A histidine on a loop between helices sits at the center of this binding site, with aromatic and charged side chains on the helices nearby. The target is a phage integrase SAM-like domain-containing protein from Pseudozobellia thermophila, possibly just one domain of it, and the binder is an antibody Fv. All structures and outcomes here are predictions, with no experiment behind them.

Target: MHLSGNTLTDIVETKDHYVLLQRLGRNRSDIHQFMAKLSSYMGEPRTHGQFKRFNRLRQMAKDLVVSNEEIGSTVRHGHNEFYISGLYQKHLARFKSFAHEVSDYLGELKEG

Starting design: VH: EVQLQQSGAELVRPGALVKLSCKASGFTSNRFPIHWVKQRPEQGLELIGWIVLYFEWTIYDPKFQDKASITADTSSNTAYLQLSSLTSEDTAVYYCAREESGALAYWGQGTTLTVSS VL: DIKMTQSPSSMSASLGESVTITCKASRDISNYLSWYQQKPWKSPKTLIYYATNLADGVPSRFSGSGSGQDYSLTISSLESDDTATYYCLQSKSKLGTFGSGTKLELK

Backbone model:
């Protein structure tokens, strides 16, 4: 699609924000999917140690939701691209660790 | 009520090491940069670097890379600025400031460091 | 690496006058610019963020303008309370850069 002579700056800035907000939306959905798995029948802890681990994972999920929302806010409120990108990459690393730990927890419950 | 509370004035000898602190309280998030800012007597403002407490993520101005070390204690929401091999050039007021909306929105009261023989 | 050229370095003006302070960046900073007021022995105070937005509690006689590389702070109807040093800060890059400051004195 061709538009007016409006600048590449507008397109690049709008595209960068749009892409990041789309990625945040998908990540939020993924966080909720893992939370749902954790809260399912298959995720119910049976021992004191499993209960502690379950509660820790629930808290990690809550922190990830807050982090996701804060990054979205920084996109809208004048923070530079280096900072926003760094926040997002660090957030993804924490999400991957969370997802891995949920999978390990659920796998251990199946073995018992 | 949000606040950045800095440690008290320091009088030190050349060659010494000093560690200044900046405690953030009342903020709902520790994921925003806290900057350290230097101001020599009758001089302008210089950024030393910043830290995001939650990630212990630091950025330094190359000018200060061998002079300054920025660290955090996340359990107490405190940022630290350590200055080494002190000289008279390090005599200054040091501020911490929290960035929001692309600006340094909240400032500590400043810590006066005097390096005197 | 972005250099900020702030001018003038100092100025005198009378009560009720308008003054303009300028900052020029060495490259486009896309309105990632803020203005600060510092009175003697006090911490800086935010006046303007994102080039044109007035910070909460700042009188409307302060205004910011500009785009690209060229930015200005205008103080209209000067009051005695406006005696201070003023700084700009670019926040486009991973670590910002302050202008050298403008000391404003009332005659």
């Amino acid at each position: 699609m061709h538009l007016s002579g409006n600048t590449l700056t507008d397109i690049v800035e709008t595209k960068d924000h749009y892409v990041l907000l789309q990625r945040l939306g998908r990540n939020r959905s993924d966080i909720h999917q893992f939370m749902a798995k954790l809260s399912s029948y298959m995720g119910e802890p049976r021992t004191h140690g499993q209960f502690k681990r379950f509660n820790r994972l629930r808290q990690m999920a809550k922190d990830l939701v807050v982090s996701n929302e804060e990054i979205g806010s920084t996109v809208r409120h004048g923070h530079n691209e280096f900072y926003i990108s760094g926040l997002y990459q660090k957030h993804l690393a924490r999400f991957k660790s969370f997802a891995h730990e949920v999978s390990d927890y659920l796998g251990e419950l199946k073995e018992g | 009520e949000v606040q950045l509370q800095q440690s008290g004035a320091e009088l030190v000898r050349p060659g010494a090491l000093v560690k200044l602190s900046c405690k953030a309280s009342g903020f709902t998030s520790n994921r925003f940069p806290i900057h350290w800012v230097k101001q020599r007597p009758e001089q302008g403002l210089e950024l030393i670097g910043w830290i995001v407490l939650y990630f212990e993520w630091t950025i330094y101005d190359p000018k200060f890379q061998d002079k300054a070390s920025i660290t955090a204690d996340t359990s107490s929401n405190t940022a630290y600025l350590q200055l080494s091999s002190l000289t008279s050039e390090d005599t200054a007021v040091y501020y911490c400031a929290r960035e929001e909306s692309g600006a340094l929105a909240y400032w500590g009261q400043g810590t006066t460091l005097t390096v005197s023989s | 690496d972005i250099k900020m050229t702030q001018s003038p370095s100092s100025m005198s003006a009378s009560l009720g006058e308008s003054v303009t302070i300028t900052c020029k960046a060495s490259r486009d900073i896309s309105n990632y610019l803020s203005w600060y007021q510092q009175k003697p022995w006090k911490s800086p105070k935010t006046l303007i963020y994102y080039a044109t937005n007035l910070a909460d509690g700042v009188p409307s006689r302060f205004s910011g303008s500009g785009s690209g590389q060229d930015y200005s702070l205008t103080i209209s109807s000067l009051e005695s309370d406006d005696t201070a040093t003023y700084y700009c800060l670019q926040s486009k890059s991973k670590l910002g850069t302050f202008g050298s400051g403008t000391k404003l004195e009332l005659k």

Binder residues are marked HC (heavy chain) or LC (light chain) and numbered sequentially along each chain. Unmarked residues, such as that histidine, H79, are the target's. Each trial is compared with the parent sequence, the best design so far.

## Trial 1: HC 55 and 101

What happens with F to D at HC position 55 and S to N at HC position 101?

Result: The variant is a far poorer predicted binder, with no reliable pose. In the parent sequence, HC F55 in CDR-H2 lies against L87, K90 and R94, while HC S101 in CDR-H3 hydrogen-bonds to H79 through its backbone. Aspartate complements the basic residues in charge but may cover their carbon stems poorly.

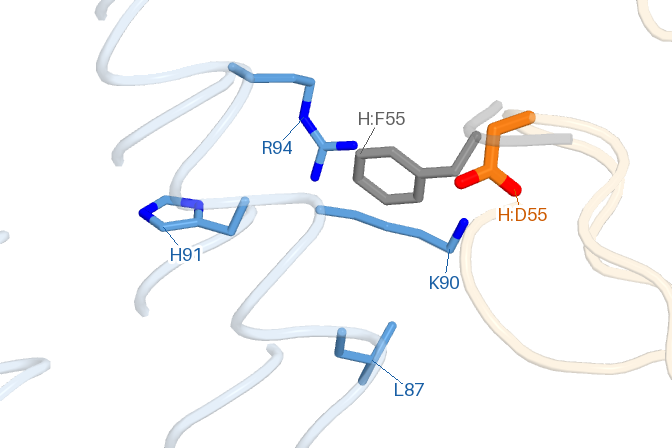
F to D at HC 55 near L87, K90 and R94, with old side chain gray, new orange and target residues blue. Only one of the repeated predictions is pictured each time, with dashes for its possible hydrogen bonds; the description keeps to bonds found in a majority of the models.

## Trial 2: HC 54 and 102

How about Y to Q at HC position 54 and G to E at HC position 102?

Result: The modelled interface deteriorates sharply, and the binder's placement becomes uncertain. HC Y54 rests on R94, and HC G102 grazes the H77–H79 loop. Losing the ring or crowding the loop could be responsible.

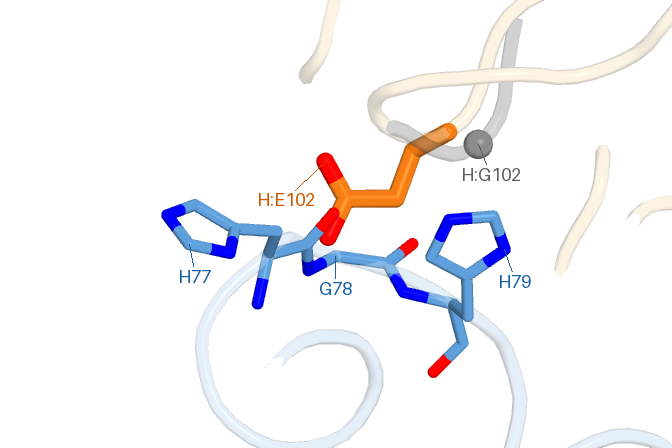
G to E at HC 102 beside H77, G78 and H79.

## Trial 3: HC 101 and 102

What follows from S to R at HC position 101 and G to M at HC position 102?

Result: The pair is predicted to diminish binding greatly. Two long side chains replace small ones beside H79, and no dependable pose emerges to show which is at fault.

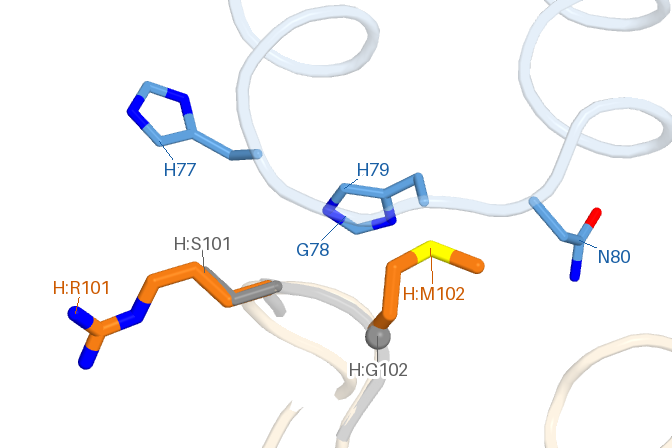
S to R at HC 101 and G to M at HC 102 near H77 through N80.

## Trial 4: LC 92 and 94

What do K to L at LC position 92 and K to M at LC position 94 do?

Result: A much weaker binder is expected, without a settled pose. In CDR-L3, LC K92 only brushes N80, while LC K94 leans on F82. Methionine could plausibly pack there too, so the contacts leave this loss unexplained.

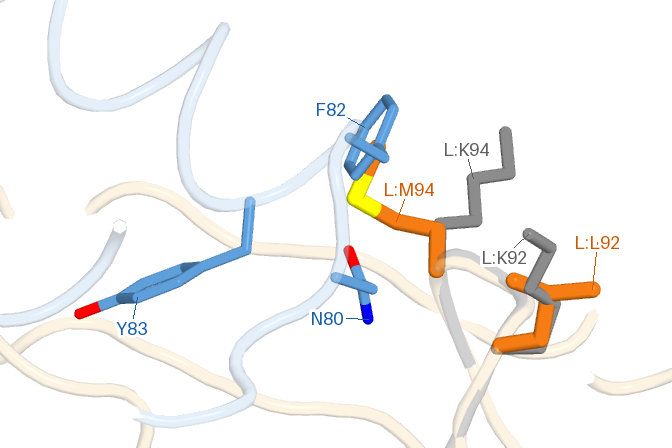
K to L at LC 92 and K to M at LC 94 near N80, F82 and Y83.

## Trial 5: HC 54 and 100

How does the design fare with Y to D at HC position 54 and E to Y at HC position 100?

Result: These substitutions are predicted to be very harmful, leaving the docking unresolved. Aspartate might pair with R94 but gives up the tyrosine's broad face. HC E100 hardly reaches H79, and a ring there may not fit.

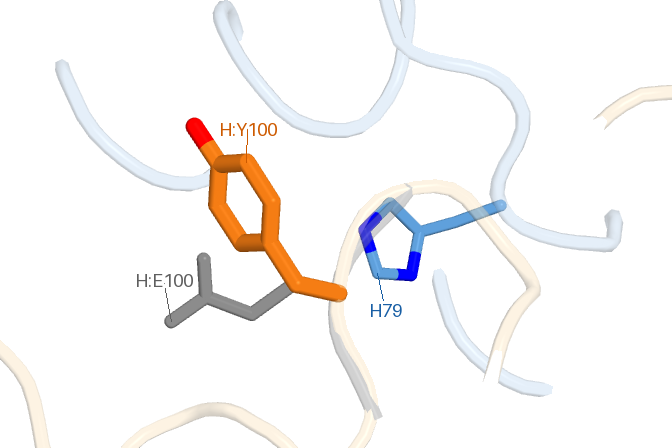
E to Y at HC 100 beside H79.

## Trial 6: HC 31 and 102

What about R to E at HC position 31 with G to E at HC position 102?

Result: Predicted binding falls steeply, and no pose can be trusted. HC R31 in CDR-H1 contacts S67, forms a salt bridge with E70 and bonds to Y83 through its backbone. Glutamate would probably repel E70, though the other substitution also appears in a losing pair in trial 2.

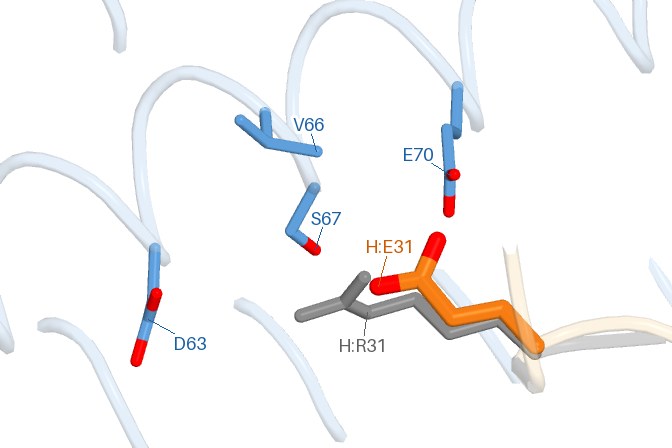
R to E at HC 31 near D63, S67 and E70.

## Trial 7: HC 54 and 101

What comes of Y to K at HC position 54 and S to N at HC position 101?

Result: This is a much poorer predicted binder, with no clear placement. Lysine puts a positive charge where the ring meets R94, a likely mismatch. Asparagine could in principle keep the backbone bond to H79, but its effect is not isolated.

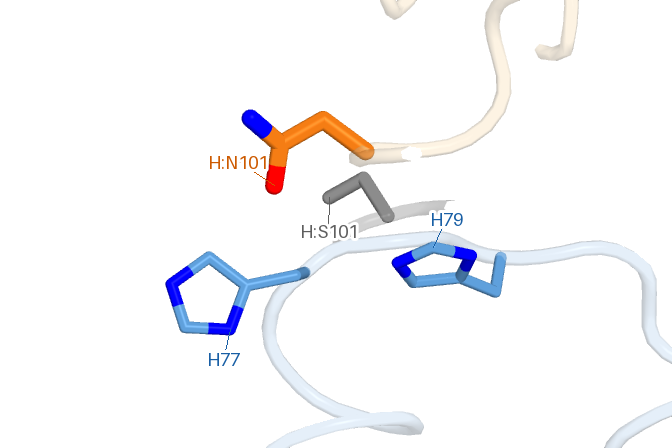
S to N at HC 101 beside H77 and H79.

## Trial 8: HC 55 and 102

What is the effect of F to L at HC position 55 and G to F at HC position 102?

Result: The modelled interface deteriorates badly and loses its defined pose. Leucine stays hydrophobic but offers L87, K90 and R94 less surface, while phenylalanine may overfill the space by G78.

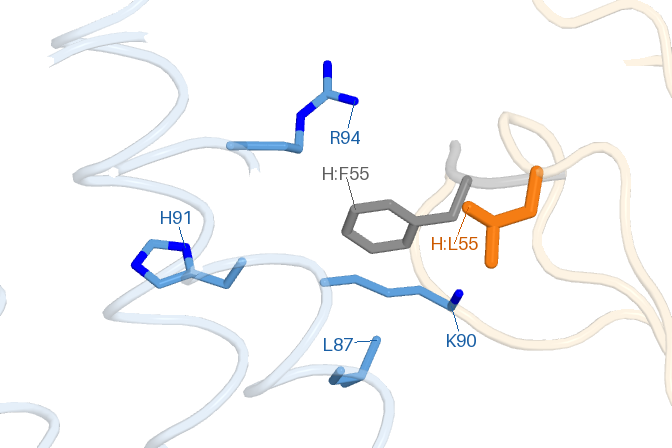
F to L at HC 55 near L87, K90, H91 and R94.

## Trial 9: HC 29 and 31

What happens with S to N at HC position 29 and R to E at HC position 31?

Result: The variant is expected to be far weaker, and its orientation is uncertain. Both original residues engage E70, HC S29 by a hydrogen bond. Asparagine may alter that geometry while glutamate again brings like charges together.

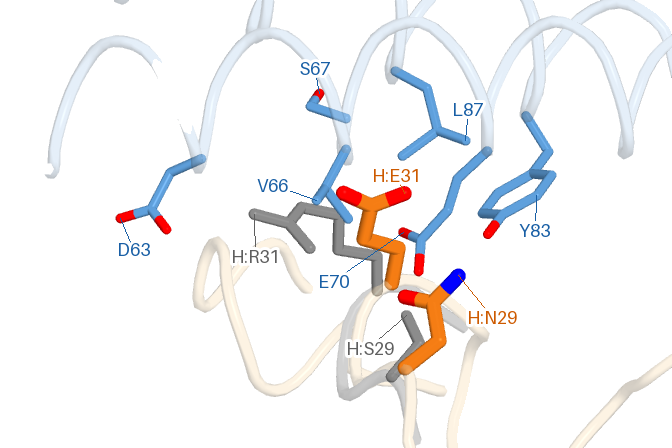
S to N at HC 29 and R to E at HC 31 near S67, E70 and Y83.

## Trial 10: HC 54 and 55

How do Y to V at HC position 54 and F to Y at HC position 55 fare?

Result: Together they are predicted to diminish binding severely, with no credible pose. Valine shortens the reach toward R94, and tyrosine adds a hydroxyl that may be awkward to bury near L87.

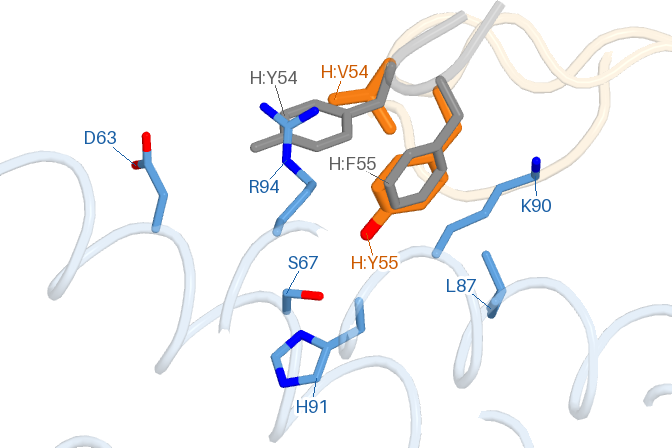
Y to V at HC 54 and F to Y at HC 55 near L87, K90 and R94.

## Trial 11: HC 99 and 101

What follows from E to L at HC position 99 and S to R at HC position 101?

Result: The pair is predicted to boost binding and joins the parent sequence. HC L99 settles against H79, which the glutamate only skims. HC R101 keeps the backbone bond to H79 and extends along H77. Fuller coverage of these histidines probably helps. Since arginine is accommodated here, suspicion in trial 3 shifts toward HC M102, although HC 99 also differs.

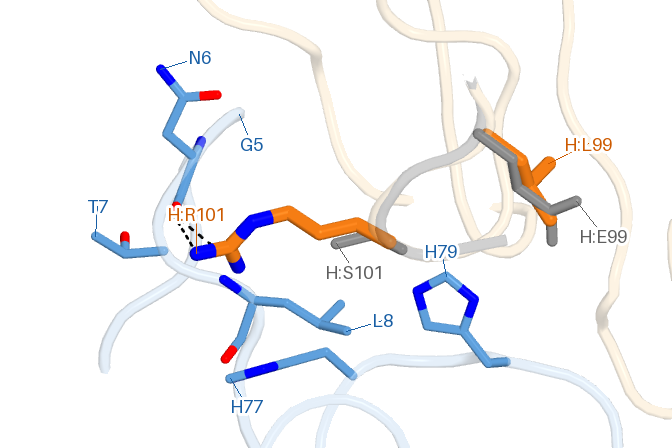
E to L at HC 99 and S to R at HC 101 near L8, H77 and H79.

## Trial 12: HC 33 and LC 93

What do P to I at HC position 33 and S to R at LC position 93 do?

Result: A far poorer predicted binder emerges, lacking a reliable pose. HC P33 sits against Y83, and the backbone of LC S93 bonds to N80. Replacing the rigid proline or enlarging the serine could disturb these close approaches.

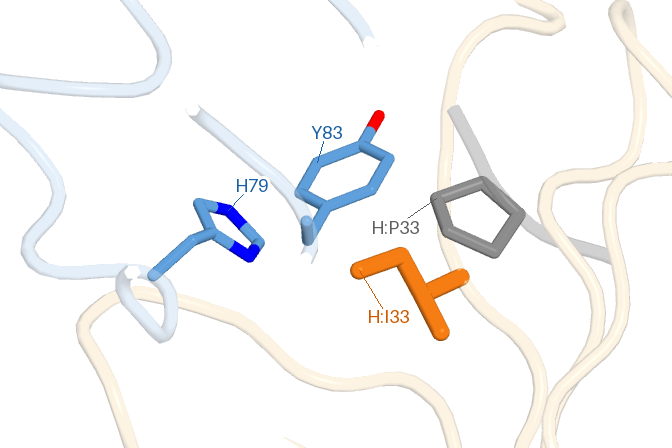
P to I at HC 33 beside H79 and Y83.

## Trial 13: HC 101 and 102

How about R to T at HC position 101 and G to H at HC position 102?

Result: The variant is expected to be a weaker binder. HC T101 makes only glancing contact with H77 and H79, without the backbone bond. HC H102 meets G78, but LC Y50 loses that residue, and HC F32 leaves T74 and H79. The new contact apparently does not make up for these losses.

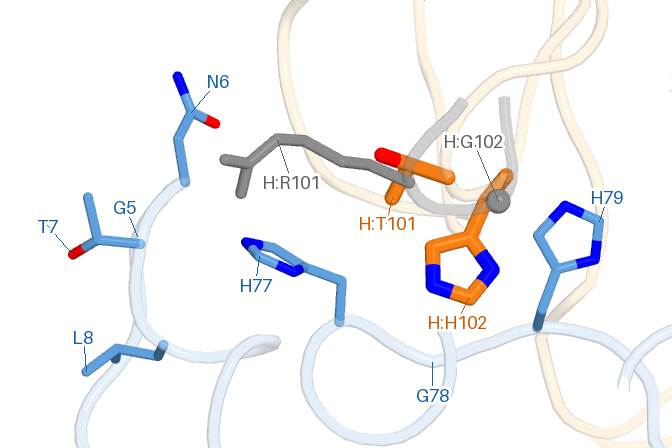
R to T at HC 101 and G to H at HC 102 near H77, G78 and H79.

## Trial 14: HC 31 and LC 32

What comes of R to K at HC position 31 and Y to E at LC position 32?

Result: The pair is predicted to be highly harmful, and the docking becomes indeterminate. Lysine retains the charge facing E70. Glutamate removes the CDR-L1 ring that spans G78, H79 and N80, which seems the more disruptive change.

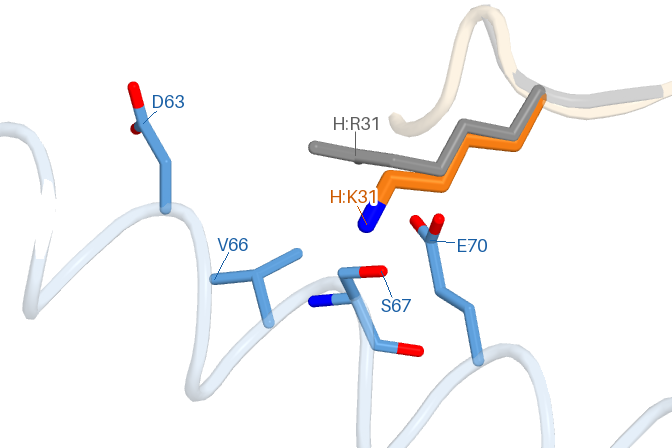
R to K at HC 31 near D63, S67 and E70.

## Trial 15: HC 31 and 32

What is the effect of R to F at HC position 31 and F to L at HC position 32?

Result: The modelled interface improves, and both substitutions carry forward. HC F31 gives up the salt bridge but lies across S67 and E70, keeping the backbone bond to Y83. HC L32 contacts Y83 instead of T74 and H79. HC F55 gains H91 and HC W57 gains L87, while LC Y50 loses G78. Closer packing along the helices seems to outweigh the lost charge pair.

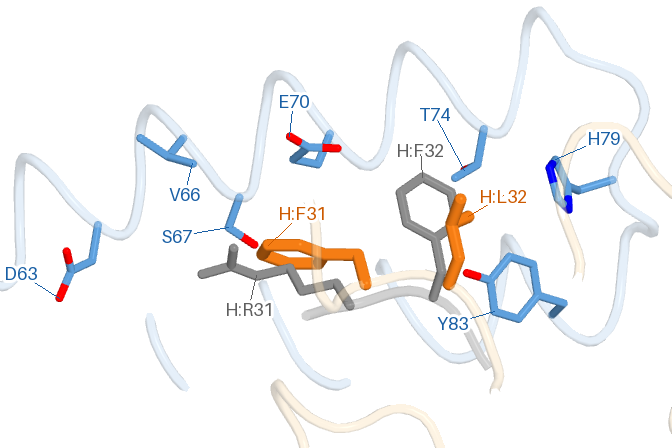
R to F at HC 31 and F to L at HC 32 near S67, E70, T74 and Y83.

## Trial 16: HC 31 and LC 94

What happens with F to S at HC position 31 and K to L at LC position 94?

Result: Predicted binding drops heavily, and the binder shifts. HC S31 holds the backbone bond to Y83 but no longer covers S67 and E70. LC L94 touches Y83 as well as F82, yet HC W50, while gaining Y83, leaves F82, as does HC W57. HC L32 also loses Y83, so the packing around these two rings appears disrupted.

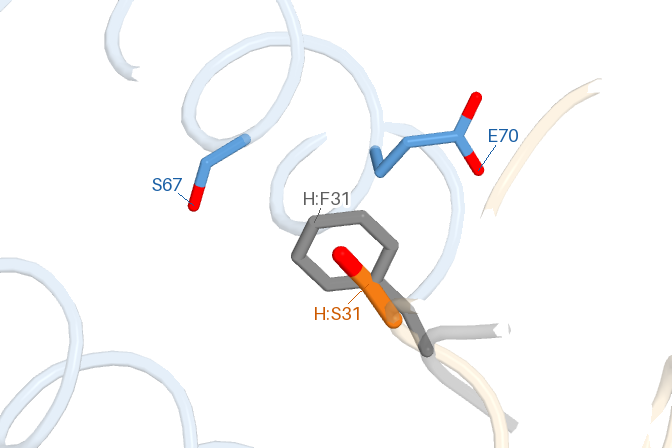
F to S at HC 31 beside S67 and E70.

## Trial 17: LC 32 and 91

How does the design fare with Y to A at LC position 32 and S to F at LC position 91?

Result: It is a much poorer predicted binder, with a displaced pose. LC A32 keeps no steady contact where tyrosine covers G78 through N80, and LC F91 loses the backbone bond to N80. LC Y50 picks up G78, but LC Y49 leaves L3. The new ring does not seem to replace the old one.

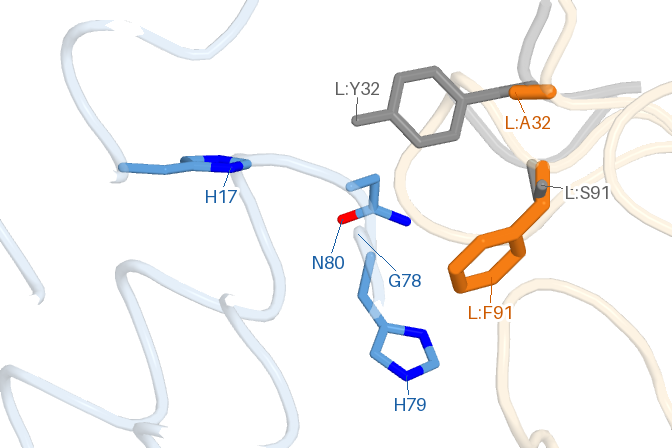
Y to A at LC 32 and S to F at LC 91 near G78, H79 and N80.

## What does this target want?

The best design comes from trial 15 and is a far better predicted binder than the start, with a confidently modelled interface. It carries HC F31, HC L32, HC L99 and HC R101.

Final design: VH: EVQLQQSGAELVRPGALVKLSCKASGFTSNFLPIHWVKQRPEQGLELIGWIVLYFEWTIYDPKFQDKASITADTSSNTAYLQLSSLTSEDTAVYYCARLERGALAYWGQGTTLTVSS VL: DIKMTQSPSSMSASLGESVTITCKASRDISNYLSWYQQKPWKSPKTLIYYATNLADGVPSRFSGSGSGQDYSLTISSLESDDTATYYCLQSKSKLGTFGSGTKLELK

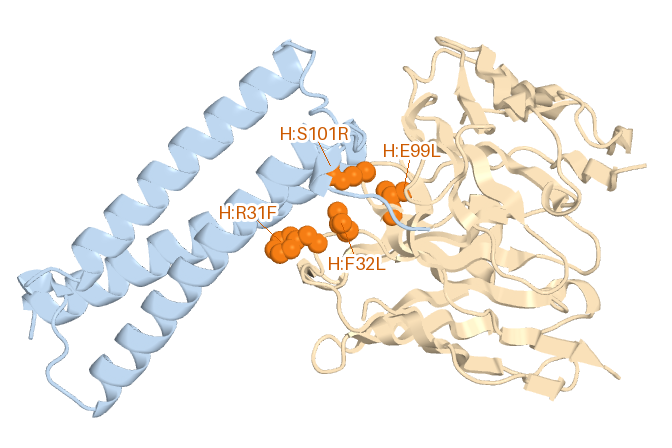
The final complex, with target pale blue, binder pale orange and side chains that differ from the start as orange spheres.

At the H77–N80 loop, the predictions favor a hydrophobic side chain at HC 99, a long arginine at HC 101 and an aromatic ring at LC 32. The serines at LC 91 and LC 93 supply backbone bonds to N80. HC R101 also reaches L3 and L8, and both chains contact the target's N-terminus.

On the helices, they favor broad nonpolar surfaces: HC F31 over S67 and E70, HC L32 and HC P33 against Y83, and HC F55 and HC W57 along L87 and K90. HC W50, HC W57, HC I59 and LC K94 surround F82. HC S29 hydrogen-bonds to E70, but a salt bridge there appears dispensable.

Every trial changes two residues, so single-position lessons remain inferences. With that caveat, the predictions favor keeping glycine at HC 102 and lysine at LC 94, and avoiding an acidic residue at HC 31 or the replacement of HC Y54, HC F55 or LC Y32.